Mutating a minibinder against a Nocardia TetR family regulator

The starting design is a 65-residue, three-helix minibinder, and its target is a TetR family transcriptional regulator from Nocardia, possibly just one domain of it.

Target: MRGNDSGSDPKSVMRLGFELAIVLLDATEAVATQALERLEVAAGDWARDGVPIDTVQHAIHRGVKVSLDRIDPTGERGCADRAFLVDMLDLLTSTVSRAYVAAIQDP

Starting design: SRLLLAFFFLAFFAYYIIETMPEEAAEQVLEALEELAEEEEGEARELVEEAKREYRRRIRRRRRQ

Modelled complex:
């Protein structure tokens, strides 16, 4: 496997995803804001590399679908978990969209 | 729960790699998850182990054509 010039390798990208995931386990607002900022930077890099925004949005939705399959559909916790996943979907898609628009406007 | 949302982030990045990188990258994702599982304890380790199981299932489905 030869990287061409992306500067990102699969392990580094997966570790970034893990670092962002750990933020959610810690549950502090300052760390969560920092994680979204790191995602926005990464999405900007993806935009400059020519990755179609559709590809990124599909990955987000596949992640949501898998997560939804693991929610207990009954009770107050299931409802809260679904609502939070929808909120995260909104945040992530907005973050990616903002990064892509910014890349177009400030090449 | 927060473990669930953290799992969502891992799944998102794994699918991003599957969609954007060569087929060989799938093995590197598994290697990264295995390394993370050895580095972590408690809830973080549970998160990684669950992601590994889900990722293996998705790879197996894709390879069946």
């Amino acid at each position: 496997m030869r990287g061409n010039d992306s500067g990102s390798d699969p392990k580094s990208v997966m570790r970034l995803g893990f670092e962002l995931a750990i933020v959610l386990l810690d549950a502090t607002e300052a760390v969560a804001t920092q994680a979204l900022e790191r995602l926005e930077v990464a999405a900007g890099d993806w935009a400059r590399d020519g990755v179609p925004i559709d590809t990124v949005q599909h990955a987000i939705h596949r992640g949501v679908k898998v997560s939804l399959d693991r929610i207990d559909p009954t009770g107050e916790r299931g409802c809260a978990d679904r609502a939070f996943l929808v909120d995260m979907l909104d945040l992530l898609t907005s973050t990616v969209s903002r990064a892509y628009v910014a890349a177009i406007q400030d090449p | 729960s927060r473990l669930l949302l953290a799992f969502f982030f891992l799944a998102f990045f794994a699918y991003y790699i599957i969609e954007t990188m060569p087929e060989e990258a799938a093995e590197q994702v598994l290697e990264a998850l295995e390394e993370l599982a050895e580095e972590e304890e408690g809830e973080a380790r549970e998160l990684v182990e669950e992601a590994k199981r889900e990722y293996r299932r998705r790879i197996r489905r894709r390879r069946r054509q």

The binder's helix 1 lays a row of leucines and aromatic rings against a largely nonpolar surface of the target's helices. Helices 2 and 3 flank it, adding glutamates that pair with target Lys11, Arg15 and Arg70. Structures and outcomes here are computed, and no affinity is measured. Each variant mutates the best design so far, called the working design, and is compared with it.

1. Q: Does the Leu4→Glu, Leu36→Tyr variant show enhanced predicted affinity over the working design? A: No, diminished, and its placement is uncertain. Leu4 in helix 1 originally touches target Ile71, Leu85 and Asp81, while Leu36 in helix 2 meets target Phe18. Glutamate probably suits neither the greasy neighbours nor the nearby acid, though the tyrosine may also contribute.

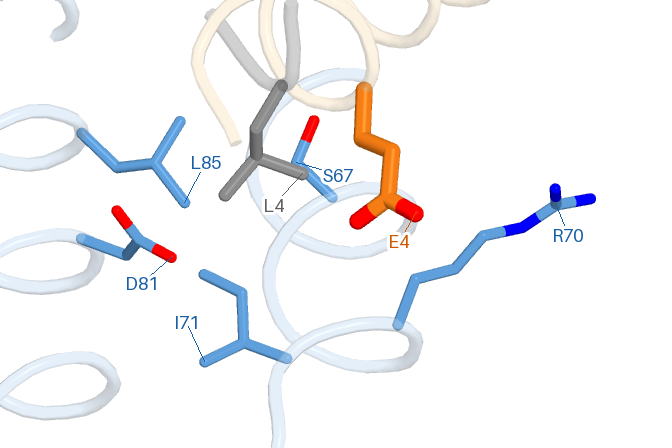
Leu4→Glu beside target Ile71, Asp81 and Leu85, with the old side chain gray, the new one orange and target residues blue. Each close-up shows one of several predicted models, with close polar atoms joined by dashes; some don't hold up in repeat predictions, and the text doesn't count them.

2. Q: Assuming the Glu19→Thr, Glu39→Met, Glu50→Gln variant were built, would it beat the working design at binding? A: Probably not; it is predicted to fall far short, with no reliable pose. These glutamates, one on each helix, form salt bridges with target Arg62, Arg15 and Arg70 respectively. Neutral replacements cannot supply that charge pairing, a plausible cause.

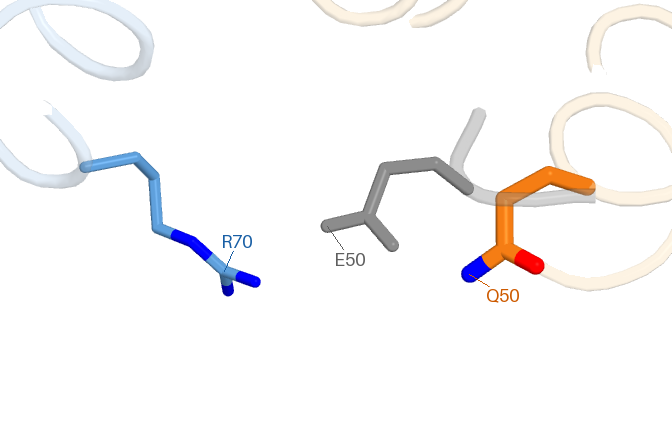
Glu50→Gln beside target Arg70.

3. Q: True or false: Tyr16→Ile with Met21→Leu would cost the binder some predicted binding. A: True, much is lost, and the modelled docking becomes doubtful. Tyr16 in helix 1 lies against target Val13, Trp46 and Val56 and hydrogen-bonds to that tryptophan; Met21, in the following loop, touches target Pro10. Isoleucine offers neither ring nor hydroxyl, which may matter.

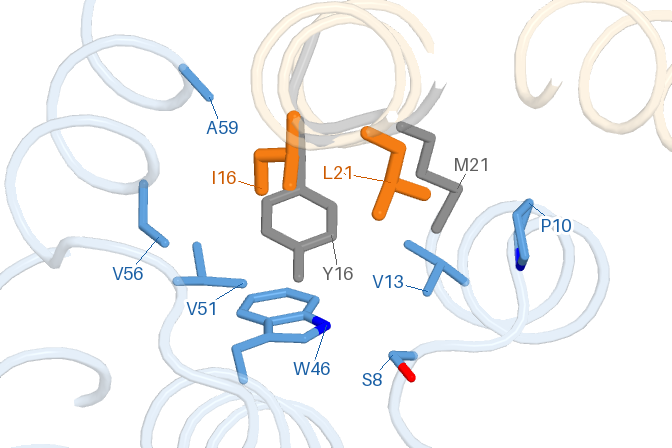
Tyr16→Ile and Met21→Leu near target Pro10, Val13, Trp46 and Val56.

4. Q: Is affinity predicted to rise with Arg2→Tyr, Ala25→Ile and Glu35→Ser? A: No, it drops sharply, and no trustworthy pose emerges. Arg2 in helix 1 starts out hydrogen-bonded to the backbone of target Ala27. In helix 2, Ala25 touches target Pro10, and Glu35 bridges target Lys11 and Arg15. Losing those polar links could hurt, as could crowding the proline.

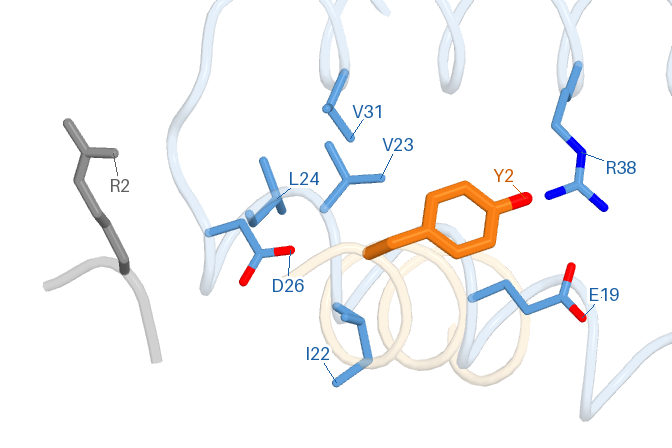
Arg2→Tyr near target Leu24 and Asp26, with the variant laid onto the earlier design's pose.

5. Q: Would a variant with Ala25→Ser, Glu50→Tyr and Glu54→Lys outbind the working design? A: Probably not; it is predicted to fall short, and its position is unclear. Ala25 originally meets target Pro10, while in helix 3 Glu50 pairs with target Arg70 and Glu54 touches target Val66. Removing acids and adding lysine seems a poor match for this arginine-bearing patch.

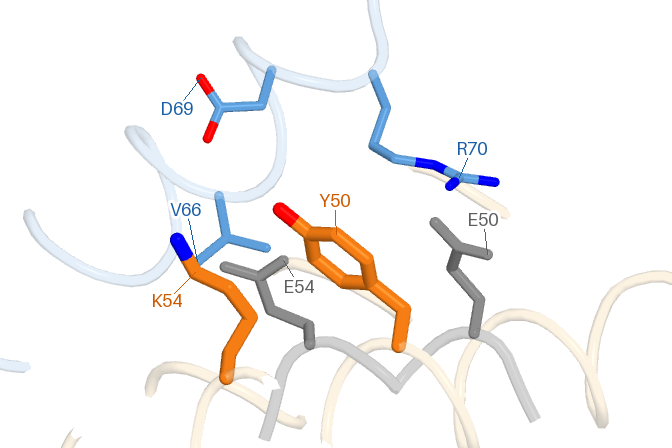
Glu50→Tyr and Glu54→Lys near target Val66, Asp69 and Arg70.

6. Q: True or false: Phe8→Leu, Ala11→Ser and Tyr15→Ala would weaken predicted binding. A: False; it strengthens, and this becomes the working design. Within helix 1, Leu8 keeps target Val64 and Leu92 but releases Ile60 and Gly63. Ser11 settles against target Gly63, which alanine only grazes, and Val66. Ala15 retains target Ala59 and Arg62 but leaves Val66. Shedding bulky rings may let the helix seat better, though no mutation is tested alone.

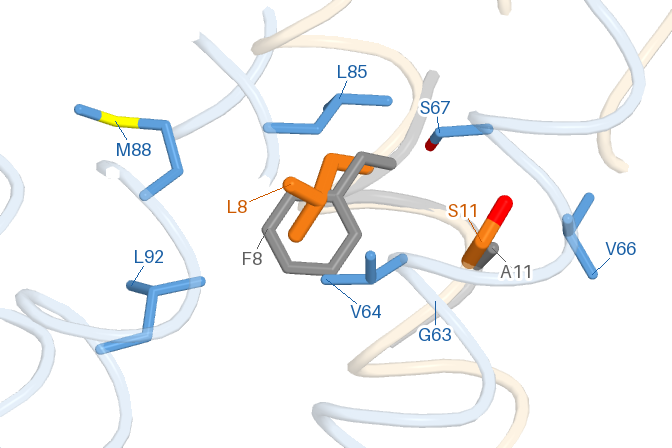
Phe8→Leu and Ala11→Ser near target Gly63, Val64, Val66 and Leu92.

7. Q: Does the Phe9→Ile, Glu40→Asn variant show enhanced predicted affinity? A: Yes, enhanced, and both mutations are carried forward. Ile9 in helix 1 keeps target Leu24 and Leu92 and exchanges Leu20 for Ala21. In the loop after helix 2, Asn40 touches target Phe18 as glutamate does. A compact branched chain may fit the leucine-lined site better, or removing charge beside the ring may help.

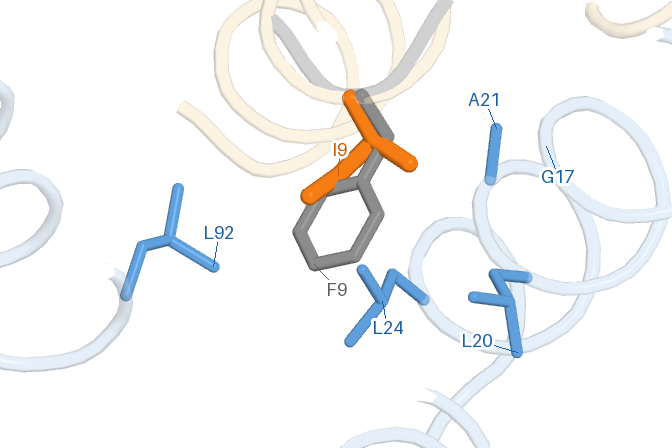
Phe9→Ile among target Leu20, Ala21, Leu24 and Leu92.

8. Q: If built, would the Phe7→Met, Glu19→Leu, Asn40→Asp variant beat the working design? A: Probably not; it is predicted to trail badly and cannot be placed with confidence. In the working design, Phe7 in helix 1 covers target Val66, Ser67 and Arg70, Glu19 only brushes target Thr55, and Asn40 meets target Phe18. Flexible methionine may be a poor substitute for the flat ring, and aspartate returns charge beside the target's Phe18.

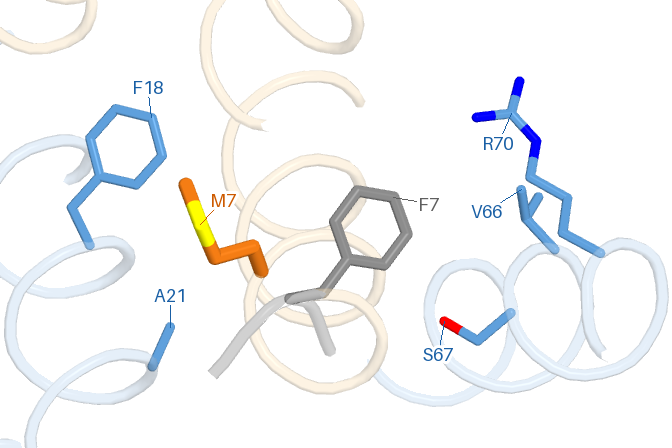
Phe7→Met near target Val66, Ser67 and Arg70.

9. Q: True or false: Ile9→Phe, Glu43→Arg and Glu54→Met would cost some predicted binding. A: True, binding is lost. The restored Phe9 adds target Leu20 and Leu39. In helix 3, Arg43 gains firmer contact with target Leu25 and a salt bridge to Asp26, while Met54 keeps target Val66. These richer contacts leave the loss unexplained, although it agrees with variant 7 in favouring isoleucine.

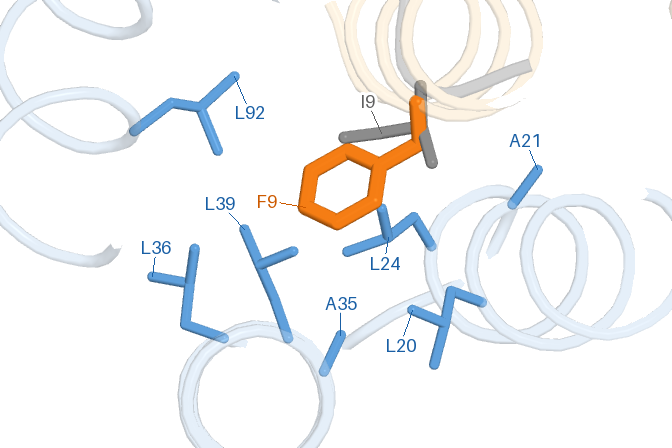
Ile9→Phe among target Leu20, Leu24, Leu39 and Leu92.

10. Q: Do Arg2→Ile, Leu3→Glu and Ile17→Tyr enhance predicted affinity? A: No, it is greatly diminished, with no dependable pose. Beforehand, these helix 1 residues all touch nonpolar side chains: Arg2 and Leu3 meet target Leu25, and Ile17 meets target Val13 and Met14. Arg2 also bonds to the backbone of target Ala27. Charge against leucine, an oversized ring or the missing bond could each be responsible.

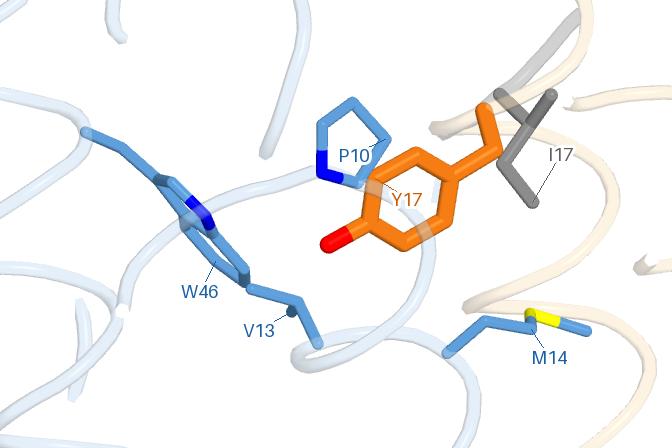
Ile17→Tyr near target Pro10, Val13 and Met14.

11. Q: Assuming the Ala32→Val, Val48→Ala, Arg58→Met variant were built, would it bind better? A: Most likely, yes, by prediction, so it becomes the working design. Val32 in helix 2 extends alanine's contact with target Lys11 to Met14 and Arg15. In helix 3, Ala48 still meets target Phe18, and Met58, though only skimming the surface, removes a positive charge beside target Arg62. Fuller packing and less repulsion plausibly outweigh the binder's lost Glu35 bridge to target Lys11.

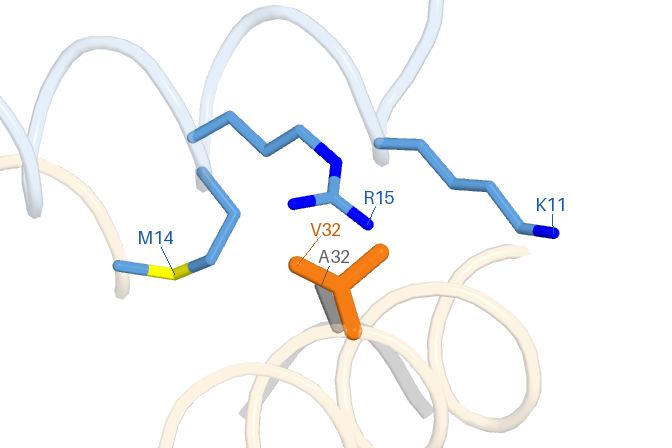
Ala32→Val beside target Lys11, Met14 and Arg15.

12. Q: True or false: Ser1→Tyr, Phe7→Trp and Met21→Val would reduce predicted binding. A: True, it declines. At the binder's tip, Tyr1 adds target Ala80 and Asp81 to Phe84, while Trp7 reaches the same partners as phenylalanine. Val21 keeps target Pro10 but loses Asp9 and Val13, and the binder's Ala25 and Gln28 leave that proline. The weaker hold there may outweigh the gain at the tip.

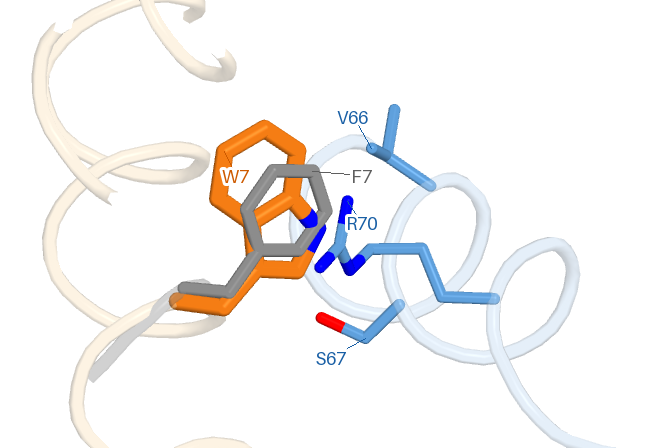
Phe7→Trp against target Val66, Ser67 and Arg70.

13. Q: Does the Phe7→Asp, Ile9→Gly, Tyr16→Phe variant show enhanced predicted affinity? A: No, sharply diminished. Asp7 forms a salt bridge with target Arg70 but abandons Val66 and Ser67. Gly9 loses target Leu24 and Leu92 and may destabilize helix 1. Phe16 stays against target Trp46 without the hydrogen bond, trading Val13 for Val51. The new charge pair apparently cannot offset these losses.

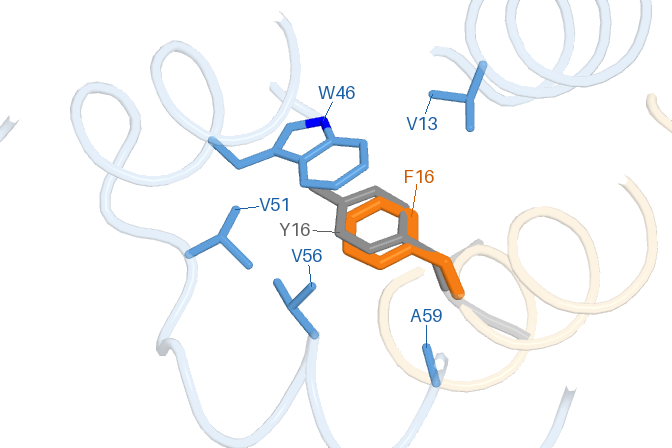
Tyr16→Phe near target Val13, Trp46, Val51 and Val56.

14. Q: Would Met21→Tyr, Glu23→Val and Arg61→Glu yield a binder that beats the working design? A: Most likely, yes; predicted binding improves, and all three are kept. Tyr21 retains target Asp9 and Pro10, gives up Val13 and hydrogen-bonds to the backbone of target Ser8. In helix 3, Glu61 replaces a positive charge near target Lys65 with a salt bridge to Arg62. Both look helpful; position 23 in helix 2 has no lasting target contact either way.

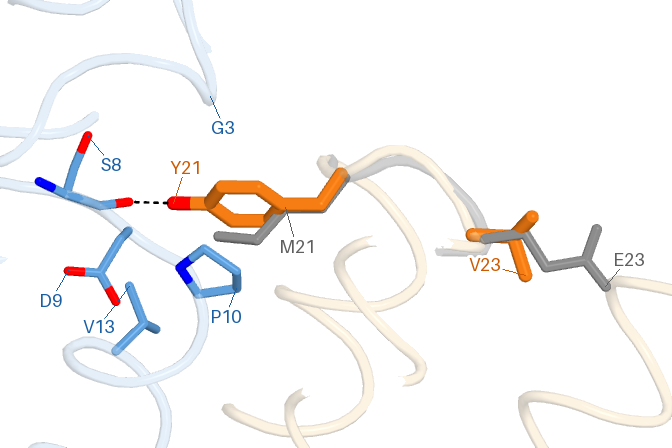
Met21→Tyr and Glu23→Val, with target Ser8, Asp9, Pro10 and Val13.

15. Q: True or false: Tyr21→Met, Val32→Ala and Glu54→Arg would cost predicted binding. A: True, and the loss is large. Met21 regains target Val13 but forfeits the Ser8 hydrogen bond, and Ala32 no longer reaches target Arg15. Arg54 still touches target Val66, yet brings positive charge to an already basic helix. Any of these may contribute.

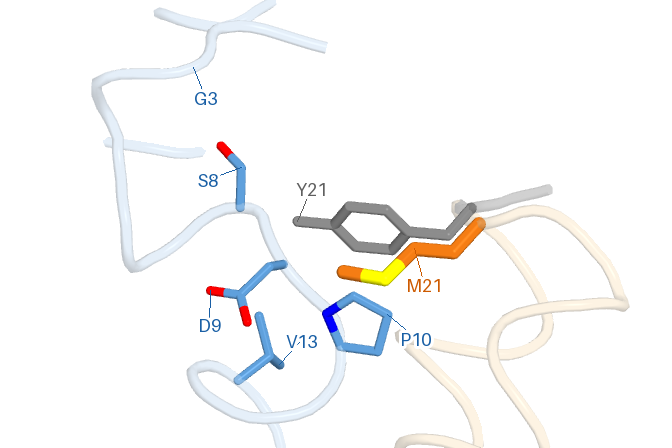
Tyr21→Met near target Ser8, Asp9, Pro10 and Val13.

16. Q: Is predicted affinity enhanced by Leu3→Trp, Tyr21→Leu and Gln28→Tyr? A: No, it falls steeply. Trp3 still meets target Leu25, and Tyr28 in helix 2 turns a glancing contact with target Lys11 into packing against it and Pro10. But Leu21 holds only target Pro10, and the binder's Tyr16 slips off target Val13 and Val56, suggesting that this end of helix 1 loosens.

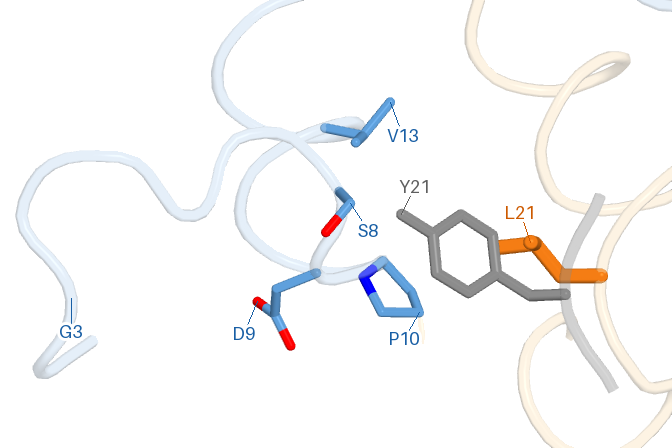
Tyr21→Leu near target Ser8, Asp9 and Pro10.

17. Q: If made, would the Leu10→Tyr, Glu19→Asp, Ala48→Ile variant outbind the working design? A: Probably not; it is predicted to fall far short. Asp19 preserves the salt bridge that Glu19 now makes with target Arg62, and Ile48 keeps target Phe18. Tyr10 in helix 1 leaves target Gly17 and Phe18 for Met14, which the binder's Val32 loses. The larger side chains may crowd this region.

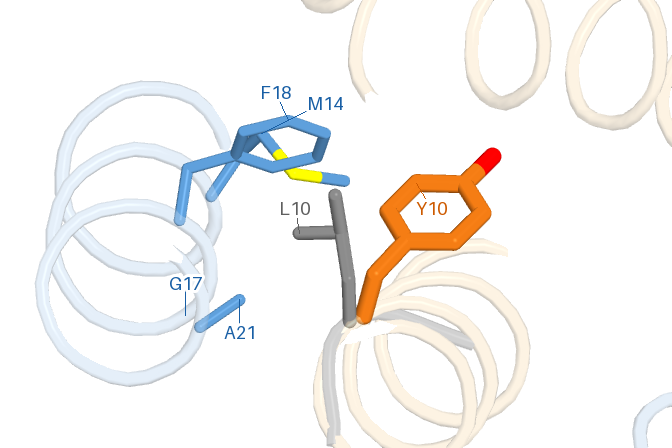
Leu10→Tyr near target Met14, Gly17 and Phe18.

18. Q: True or false: Arg2→Val, Leu4→Phe and Phe7→His would weaken predicted binding. A: True, it weakens. Val2 keeps target Leu25, and Phe4 trades target Asp81 for Ser67 and Phe84. His7 retains only target Arg70, while the binder's Ile9 loses target Leu92. A smaller, more polar ring at position 7 probably covers the target's Val66 less well, though its effect is not isolated.

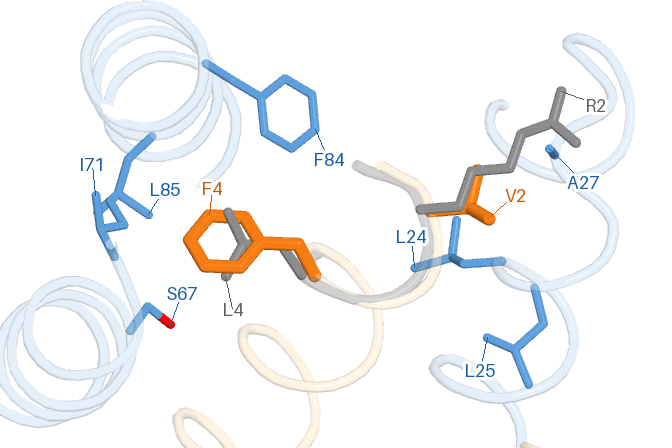
Leu4→Phe and Arg2→Val near target Leu25, Ile71, Phe84 and Leu85.

19. Q: Does the Phe12→Gln, Ala15→Gln, Glu43→Tyr variant show enhanced predicted affinity? A: No, greatly diminished, and the binder shifts position. Phe12 in helix 1 occupies a pocket of target Leu39, Trp46, Val56, Ala59 and Ile60; Gln12 instead lies by target Arg62, Gly63 and Val66. Gln15 loses target Ala59 and Arg62. Tyr43 keeps target Leu25 and removes an acid near Asp26, but that seems too little to offset losing the ring from the pocket.

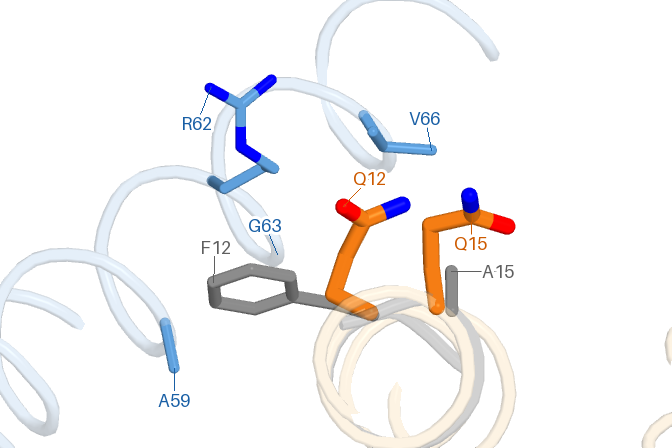
Phe12→Gln and Ala15→Gln near target Ala59, Arg62, Gly63 and Val66, with the old binder laid onto the new pose.

The best design overall is variant 14, which also carries the mutations of variants 6, 7 and 11. It is predicted to bind far better than the start, with a confidently modelled interface.

Final design: SRLLLAFLILSFFAAYIIETYPVEAAEQVLEVLEELAEENEGEARELAEEAKREYRRMIRERRRQ

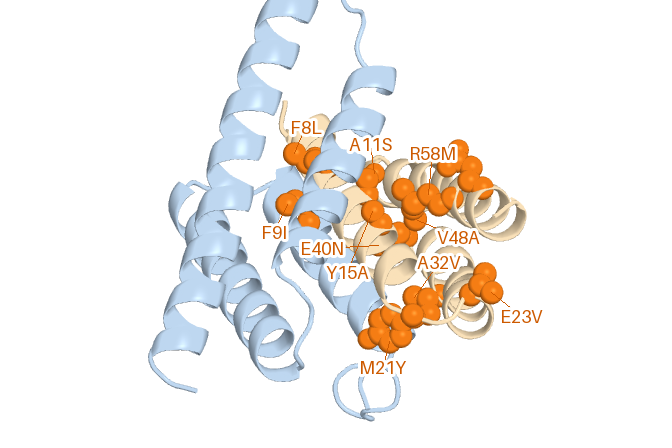
The final complex, with the target pale blue, the binder pale orange and side chains that differ from the start as orange spheres.

Because mutations come in groups, preferences at single positions remain inferences. The predictions favour a nonpolar helix 1 as the core of the interface. Binder Phe12, Phe13 and Tyr16 surround target Trp46, with the tyrosine adding a hydrogen bond, and binder Phe7 spans target Val66 to Arg70. Medium aliphatic chains suit binder positions 4, 8, 9 and 10, and small residues suit 11 and 15. Binder Leu5, Ala6 and Phe13 make contacts but are never varied.

Around this core, the predictions favour binder Tyr21 bonding to the target's Ser8 backbone, binder Val32 against target Met14, and acids facing the target's basic residues: binder Glu31 and Glu35 for Lys11 and Arg15, Glu19 and Glu61 for Arg62, and Glu50 for Arg70. They discourage charged or polar replacements for the large nonpolar residues of helix 1, extra bulk at binder positions 8 to 10, and positive charge near target Arg62 and Lys65.